The target is an SMP-30/gluconolactonase/LRE-like region domain-containing protein from Streptomyces, and the chain shown may be only one domain of it. The site poses a mixed problem. Exposed aromatic and aliphatic side chains sit beside prolines, and they call for greasy cover. A charged arginine, a glutamine and the backbone of a loop lie among them and need polar partners. A small binder has to satisfy both. Every structure and outcome here is computed, not measured, and may be mistaken.

Target sequence: MTGLDVAVRAHAALGEGPTWDTAAQRLIWVDILGSRVHTYDPASGRRTVLATEQHVGAAKPRAGGGLVVNLRDGVGLYGPEGPGGRDFRWLHREPVPGRRGNDAAVAADGSLWAGTMRYDEAPGGGTLSRLAPTARPGRCWTTSPSATASAGAPTDG

Starting binder sequence: MRRRLRVFKNGELILSLVISEEIMLNFINSVMRSGKKPTLRRVKTKKGTKYIITTEDHKYEFEVVD

Structure prediction before any mutation:
Amino acid sequence: MTGLDVAVRAHAALGEGPTWDTAAQRLIWVDILGSRVHTYDPASGRRTVLATEQHVGAAKPRAGGGLVVNLRDGVGLYGPEGPGGRDFRWLHREPVPGRRGNDAAVAADGSLWAGTMRYDEAPGGGTLSRLAPTARPGRCWTTSPSATASAGAPTDG
Amino acid sequence: MRRRLRVFKNGELILSLVISEEIMLNFINSVMRSGKKPTLRRVKTKKGTKYIITTEDHKYEFEVVD
């Protein structure tokens, strides 16, 4: 393979769950089934790839550096970037067969909303949970989600 | 509102994502700030809009569908 535009376009051009990291001035997105978090810095043209431990539905920047990720089995935290990788730990782990983490978002009040869905995409098979921000230094989230509706939206849309 | 965005840098397609207008504008603004003597052109296309940003260092094209 010569690295022709087709293969590069397929990998570089395909992504899910984009977010803009205002502090770092870069775009972040995920390849869910490929278990990768991508970034692109438009100022430098620099790209990075982080291999995650599981399928990753979303990745969001943390205040103070690092990422929060919505993985197959729950919400995890990666520390800041480093040449040898990043420290990883679970914030909340709740494995459920046939289910994975999906989209996630940090709300204006600092809460993390994290969704799940089924691999078979069955309607109503997902959850949406809220992790409250903590007042502790380093701006982390609580480890015990506040339950919300367990039914996802119908398959319309 | 979310739309399909295709981003070309120096003629090479580097991204194709469904993103919100807010994220797209942040991306565009970052390109505008990062280069010397940036120019921005907006061109209507059959299915949407193309934004063309040229600096001394690079040329970006943002193709937005709809």

The starting binder meets this surface with its second strand and first helix. On the strand, I14 lies against target Y40 and R47, L15 and L17 cover W29, and I19 covers P18. On the helix, I23 and N26 meet W20, F27 fills the space between L27, Y40 and P42, and R33 hydrogen-bonds to Q25. From the last strand, Y60 bonds to Y40 and to the backbone of P42. This is the first baseline.

## Mutant 1: positions 25 and 27

The substitutions are L to F at position 25 and F to M at position 27, both on the helix. The modelled interface stays level, so the baseline is kept. Residue 25 has no steady target contact before or after. M27 still covers L27, Y40 and P42 and adds W20, while Y60 loses both its hydrogen bonds. Gains and losses may simply offset each other.

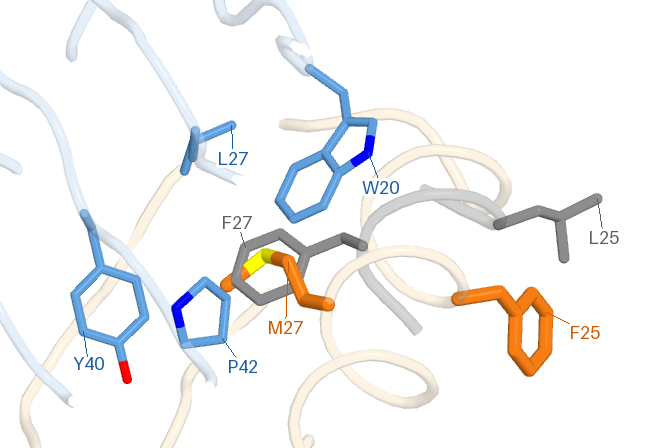
L to F at position 25 and F to M at position 27, old side chains gray and new ones orange, near target W20, L27, Y40 and P42 in blue. In every panel, a dashed line is a polar contact in that particular model; the description keeps to bonds found in a majority of the models.

## Mutant 2: positions 9 and 19

K to R at position 9 and I to V at position 19 come together, both on strands. The modelled interface improves, and this mutant becomes the baseline. K9 only grazes target Y40 and G45, whereas R9 settles against G45. V19 keeps the contact with P18. Arginine's broader charged group probably covers the loop better than lysine's, though the pair is not separated, and R33 loses its bond to Q25.

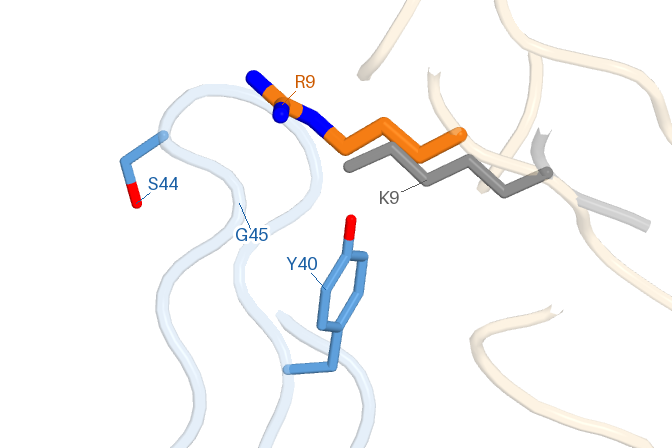
K to R at position 9, near target Y40, S44 and G45.

## Mutant 3: position 26

N to Y at position 26 alters the middle of the helix. It brings a predicted loss, and the baseline stands. N26 rests against target W20, and so does Y26. The contacts therefore do not explain the result.

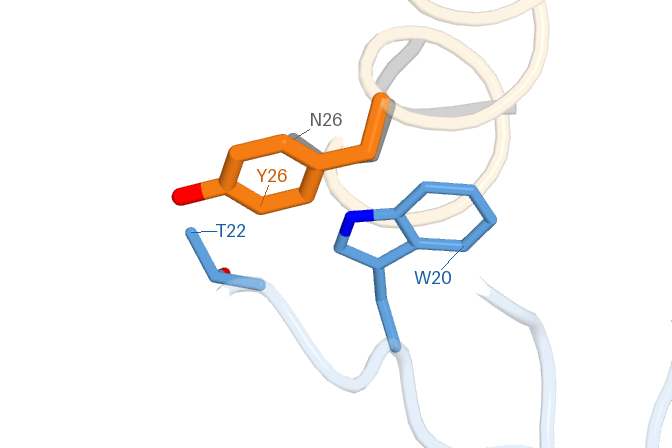
N to Y at position 26, near target W20 and T22.

## Mutant 4: position 9

R to F at position 9 replaces a charged side chain on the first strand with an aromatic one. The predicted loss is large, and R9 stays in the baseline. R9 lies against target G45, but the model cannot place the F9 mutant reliably, so its contacts cannot be read. Losing the positive charge beside a polar loop is a plausible cause.

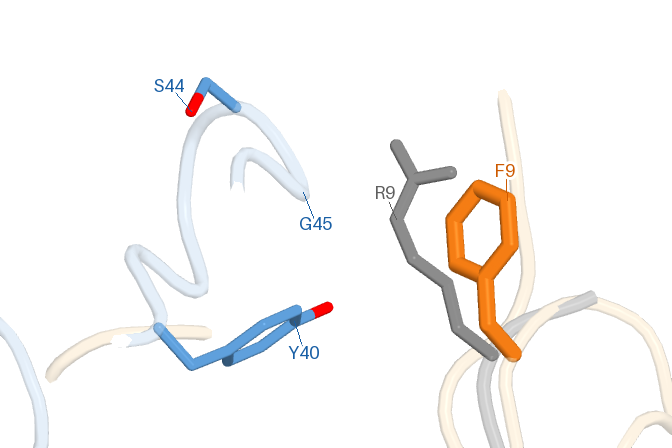
R to F at position 9, with the mutant laid onto the earlier design's pose, near target Y40, S44 and G45.

## Mutant 5: position 60

Y to H at position 60 changes the last strand. This single substitution gives a predicted gain and sets a new baseline. Y60 bonds to target Y40 and to the backbone of P42; H60 keeps only the bond to Y40. R9 now bonds to both Y40 and the P42 backbone, which may more than repay what residue 60 gives up. L15 loses contact with Y40, and S30 with P42.

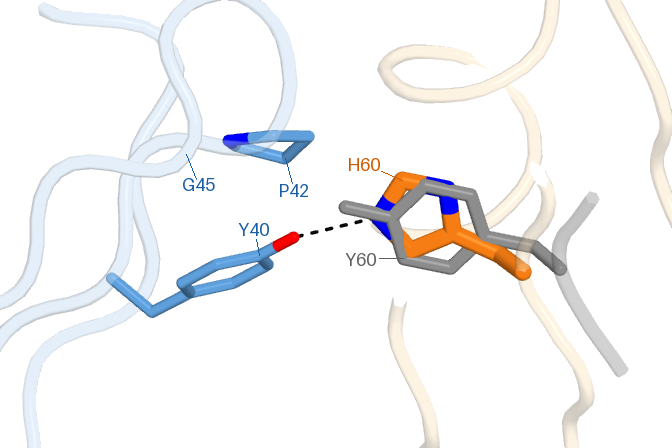
Y to H at position 60, near target Y40, P42 and G45.

## Mutant 6: positions 12 and 17

On the second strand, E to M at position 12 is paired with L to V at position 17. The modelled interface deteriorates, so neither is carried forward. E12 forms a salt bridge with target R47, and M12 merely brushes it. V17 still covers G15 and W29 and adds P18. The lost charge pairing is the likelier cause, but the two substitutions are not tested apart.

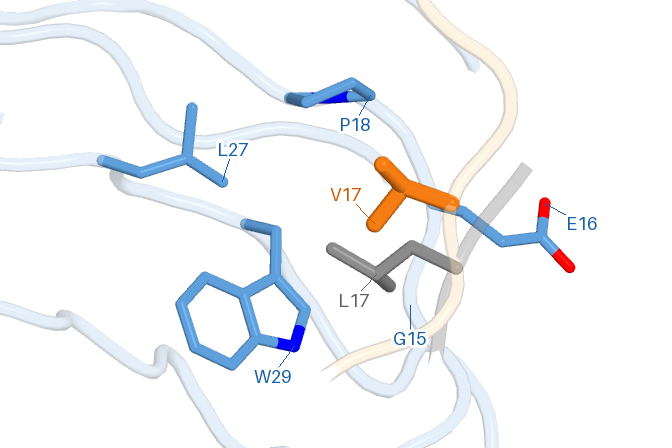
L to V at position 17, near target G15, E16, P18, L27 and W29.

## Mutant 7: position 34

S to I at position 34 puts a larger, greasy side chain near the end of the helix. A predicted loss follows, and the baseline keeps S34. Serine touches target A43; isoleucine touches both A43 and P42. More contact here does not mean a better result, and the contacts leave the reason open.

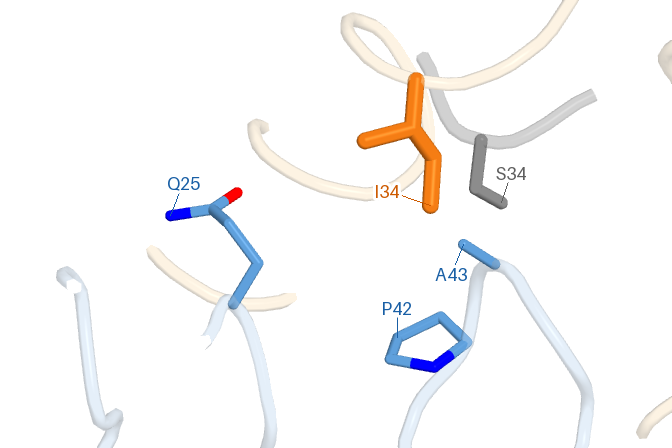
S to I at position 34, near target Q25, P42 and A43.

## Mutant 8: position 26

N to V at position 26 swaps a polar side chain for an aliphatic one. The modelled interface deteriorates again, and N26 remains. V26 still lies against target W20. Around it, F27 loses P42, and S30 trades its hydrogen bond to Q25 for one to W20. The lost cover on P42 may contribute.

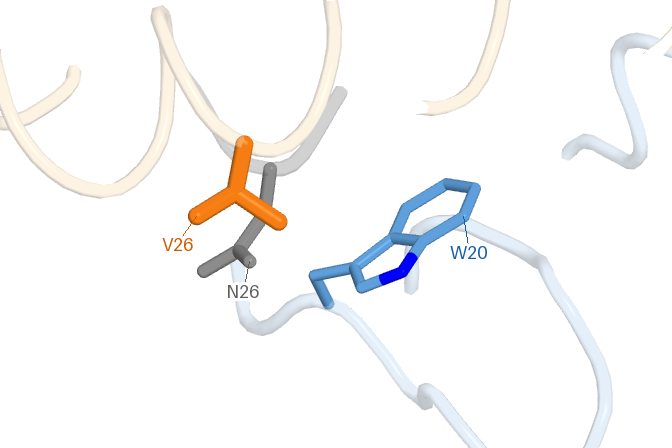
N to V at position 26, with the old binder laid onto the new pose, near target W20.

## Mutant 9: position 4

R to Q at position 4 removes a charge from the first strand. The prediction is essentially unchanged, and the baseline stays as it is. Neither side chain has a steady target contact, which fits the flat result.

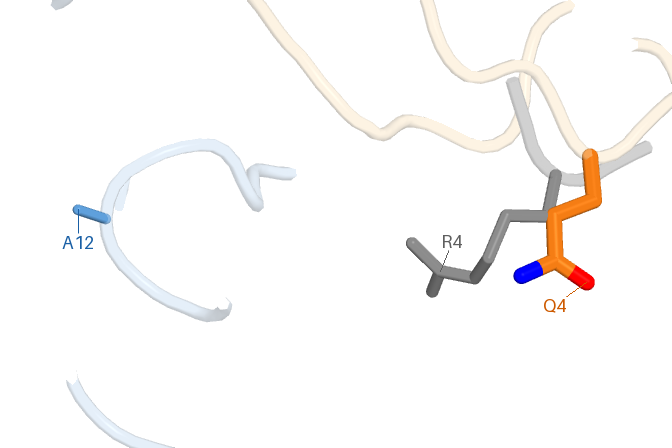
R to Q at position 4, with target A12 drawn.

## Mutant 10: positions 14, 17, 27 and 54

Four substitutions arrive together: I to V at position 14, L to I at position 17, F to M at position 27 and T to N at position 54. They yield a predicted gain as a set, and this mutant becomes the baseline. V14 still covers target Y40, and its backbone now bonds to R47. I17 keeps W29 and exchanges G15 for L27. M27 holds all four of F27's contacts: W20, L27, Y40 and P42. Residue 54 touches nothing steadily in either form. Elsewhere, I23 reaches L27, and R9 moves its hydrogen bonding from Y40 and the P42 backbone to the S44 backbone. Extra aliphatic cover on L27 may help, but no single substitution can be credited.

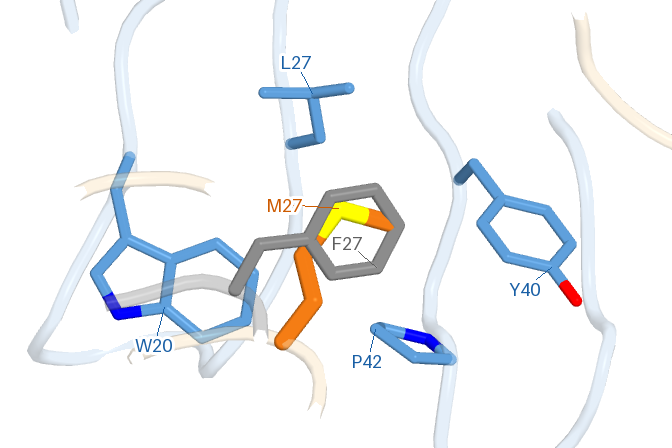
F to M at position 27, near target W20, L27, Y40 and P42.

## Mutant 11: position 2

R to K at position 2 keeps the positive charge near the start of the chain. The modelled interface barely responds, and the baseline is unchanged. R2 only grazes target E16 and P18, and K2 has no steady contact, so there is little to lose.

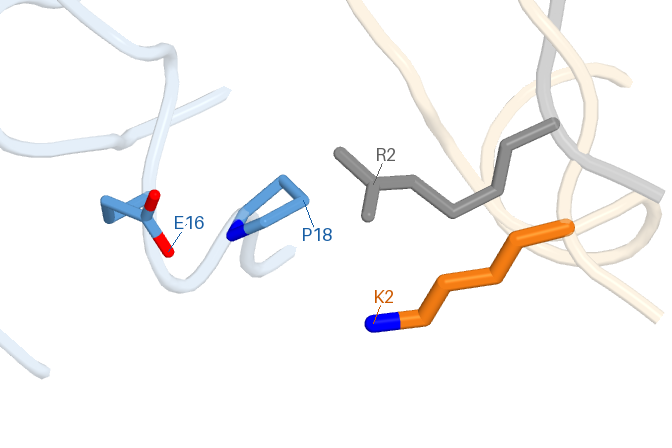
R to K at position 2, near target E16 and P18.

## Mutant 12: positions 9, 14, 26 and 33

This mutant combines R to K at position 9, V to I at position 14, N to Q at position 26 and R to K at position 33. The outcome is a predicted loss, and none is kept. K9 retains the bond to the S44 backbone but no longer covers S44 and G45. I14 keeps target Y40 but loses the backbone bond to R47. Q26 adds a hydrogen bond to W20, while K33 gives up R33's bond to Q25. The weaker polar contacts at 9, 14 and 33 may share the blame, in proportions that cannot be told.

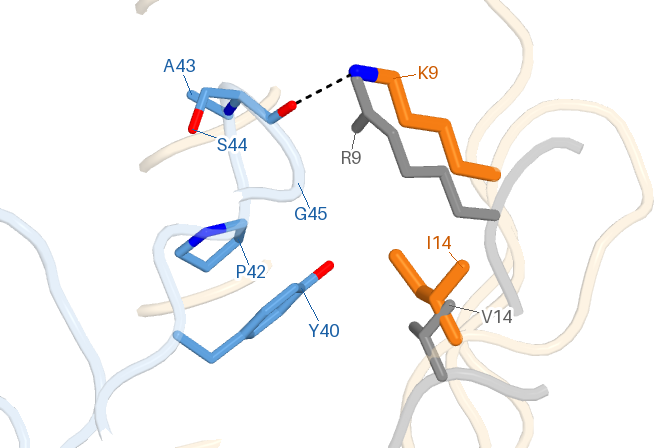
R to K at position 9 and V to I at position 14, near target Y40, P42, A43, S44 and G45.

## Mutant 13: positions 4 and 27

R to W at position 4 accompanies M to I at position 27. The modelled interface is about as good as before, so the baseline holds. W4, like R4, has no steady target contact. I27 keeps target W20 and P42 but loses L27 and Y40. L15 now reaches L27, and S30 reaches P42, which may compensate.

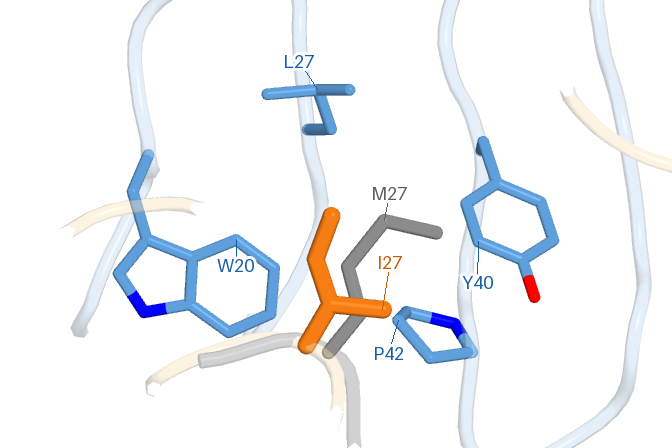
M to I at position 27, near target W20, L27, Y40 and P42.

## Mutant 14: positions 26 and 30

Two helix substitutions are paired, N to K at position 26 and S to L at position 30. The modelled interface deteriorates, and both are dropped. K26 still rests against target W20. L30 extends S30's contact with W20 to Q25, P42 and A43. Added greasy contact again brings no predicted benefit, and the contacts do not show why.

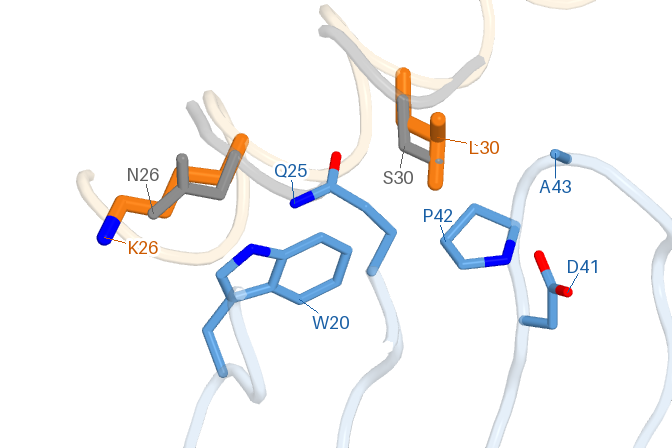
N to K at position 26 and S to L at position 30, near target W20, Q25, D41, P42 and A43.

## Mutant 15: position 60

H to F at position 60 exchanges one aromatic ring for a less polar one. There is no clear predicted change, and H60 stays in the baseline. Both side chains merely skim target P42 and A43, a slight role that fits the result. R9 loses its contact with S44.

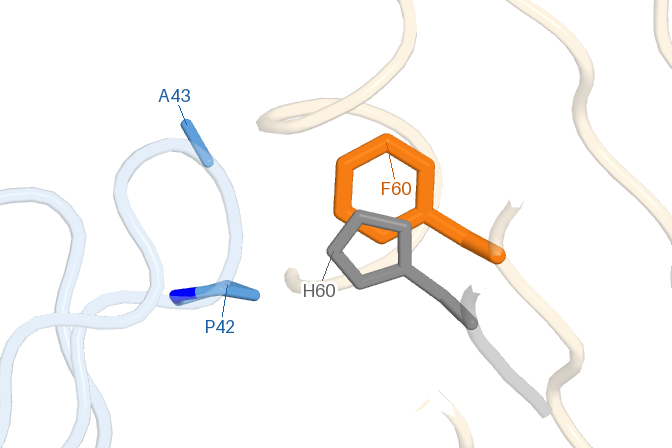
H to F at position 60, near target P42 and A43.

## Mutant 16: positions 9, 26, 27 and 60

The substitutions are R to K at position 9, N to S at position 26, M to F at position 27 and H to Y at position 60. Together they bring a large predicted loss, and the baseline survives. K9 keeps its bond to the S44 backbone but not its cover of S44 and G45. S26 still meets target W20, and F27 matches M27's contacts. Y60 regains bonds to Y40 and the P42 backbone. The binder's pose shifts, however, and I23 loses L27. Those extra bonds evidently do not compensate in the model, and the cause cannot be assigned to one position.

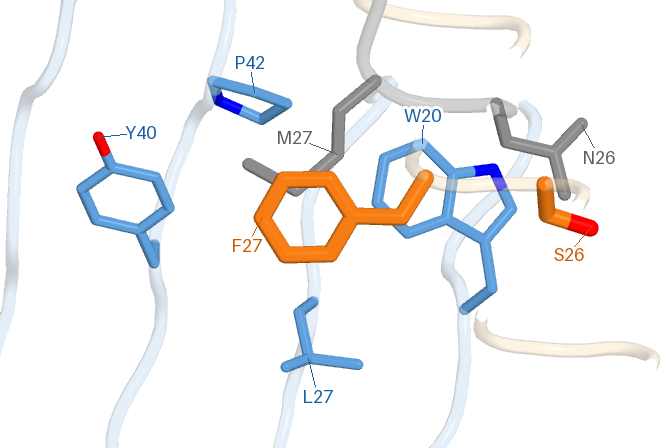
N to S at position 26 and M to F at position 27, near target W20, L27, Y40 and P42.

## The final design

The best design is the tenth mutant, with a large predicted gain over the starting binder and a confidently modelled interface.

Final binder sequence: MRRRLRVFRNGELVLSIVVSEEIMLNMINSVMRSGKKPTLRRVKTKKGTKYIINTEDHKHEFEVVD

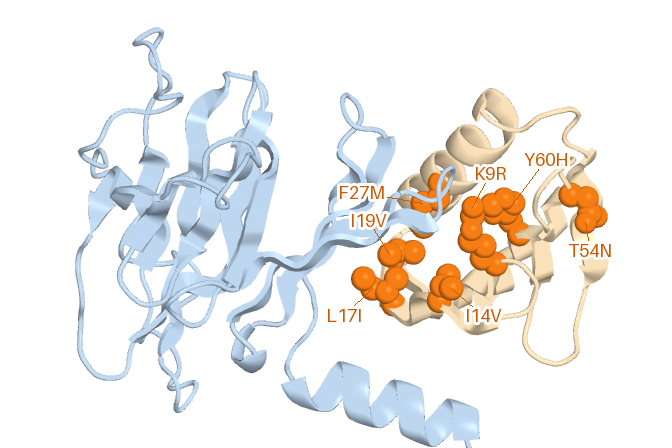
The whole complex, target pale blue and binder pale orange, with side chains that differ from the start shown as orange spheres.

## What this target wants from a binder

The predictions favor an aliphatic second strand, with V14 against target Y40, L15 on W29, I17 on L27 and W29, and V19 on P18. On the helix, I23 covers P18 and L27, while position 27 needs a sizeable hydrophobic side chain: methionine serves well, and phenylalanine and isoleucine each appear in a level comparison.

Position 9 favors arginine, which can bond to the loop backbone and cover S44 and G45. Phenylalanine there is strongly disfavored, and lysine appears only in losing combinations. R33 is worth keeping for its bond to Q25, and E12 for its possible pairing with R47, though neither is tested alone.

Asparagine is the safest choice at position 26: tyrosine and valine each lose alone, and other replacements lose in company. Serine is favored at 34, and probably at 30, so avoid adding greasy bulk there just to gain contact. At position 60, histidine improves on tyrosine in its own test, and phenylalanine does about as well later. Positions 2 and 4 seem free to vary for other needs.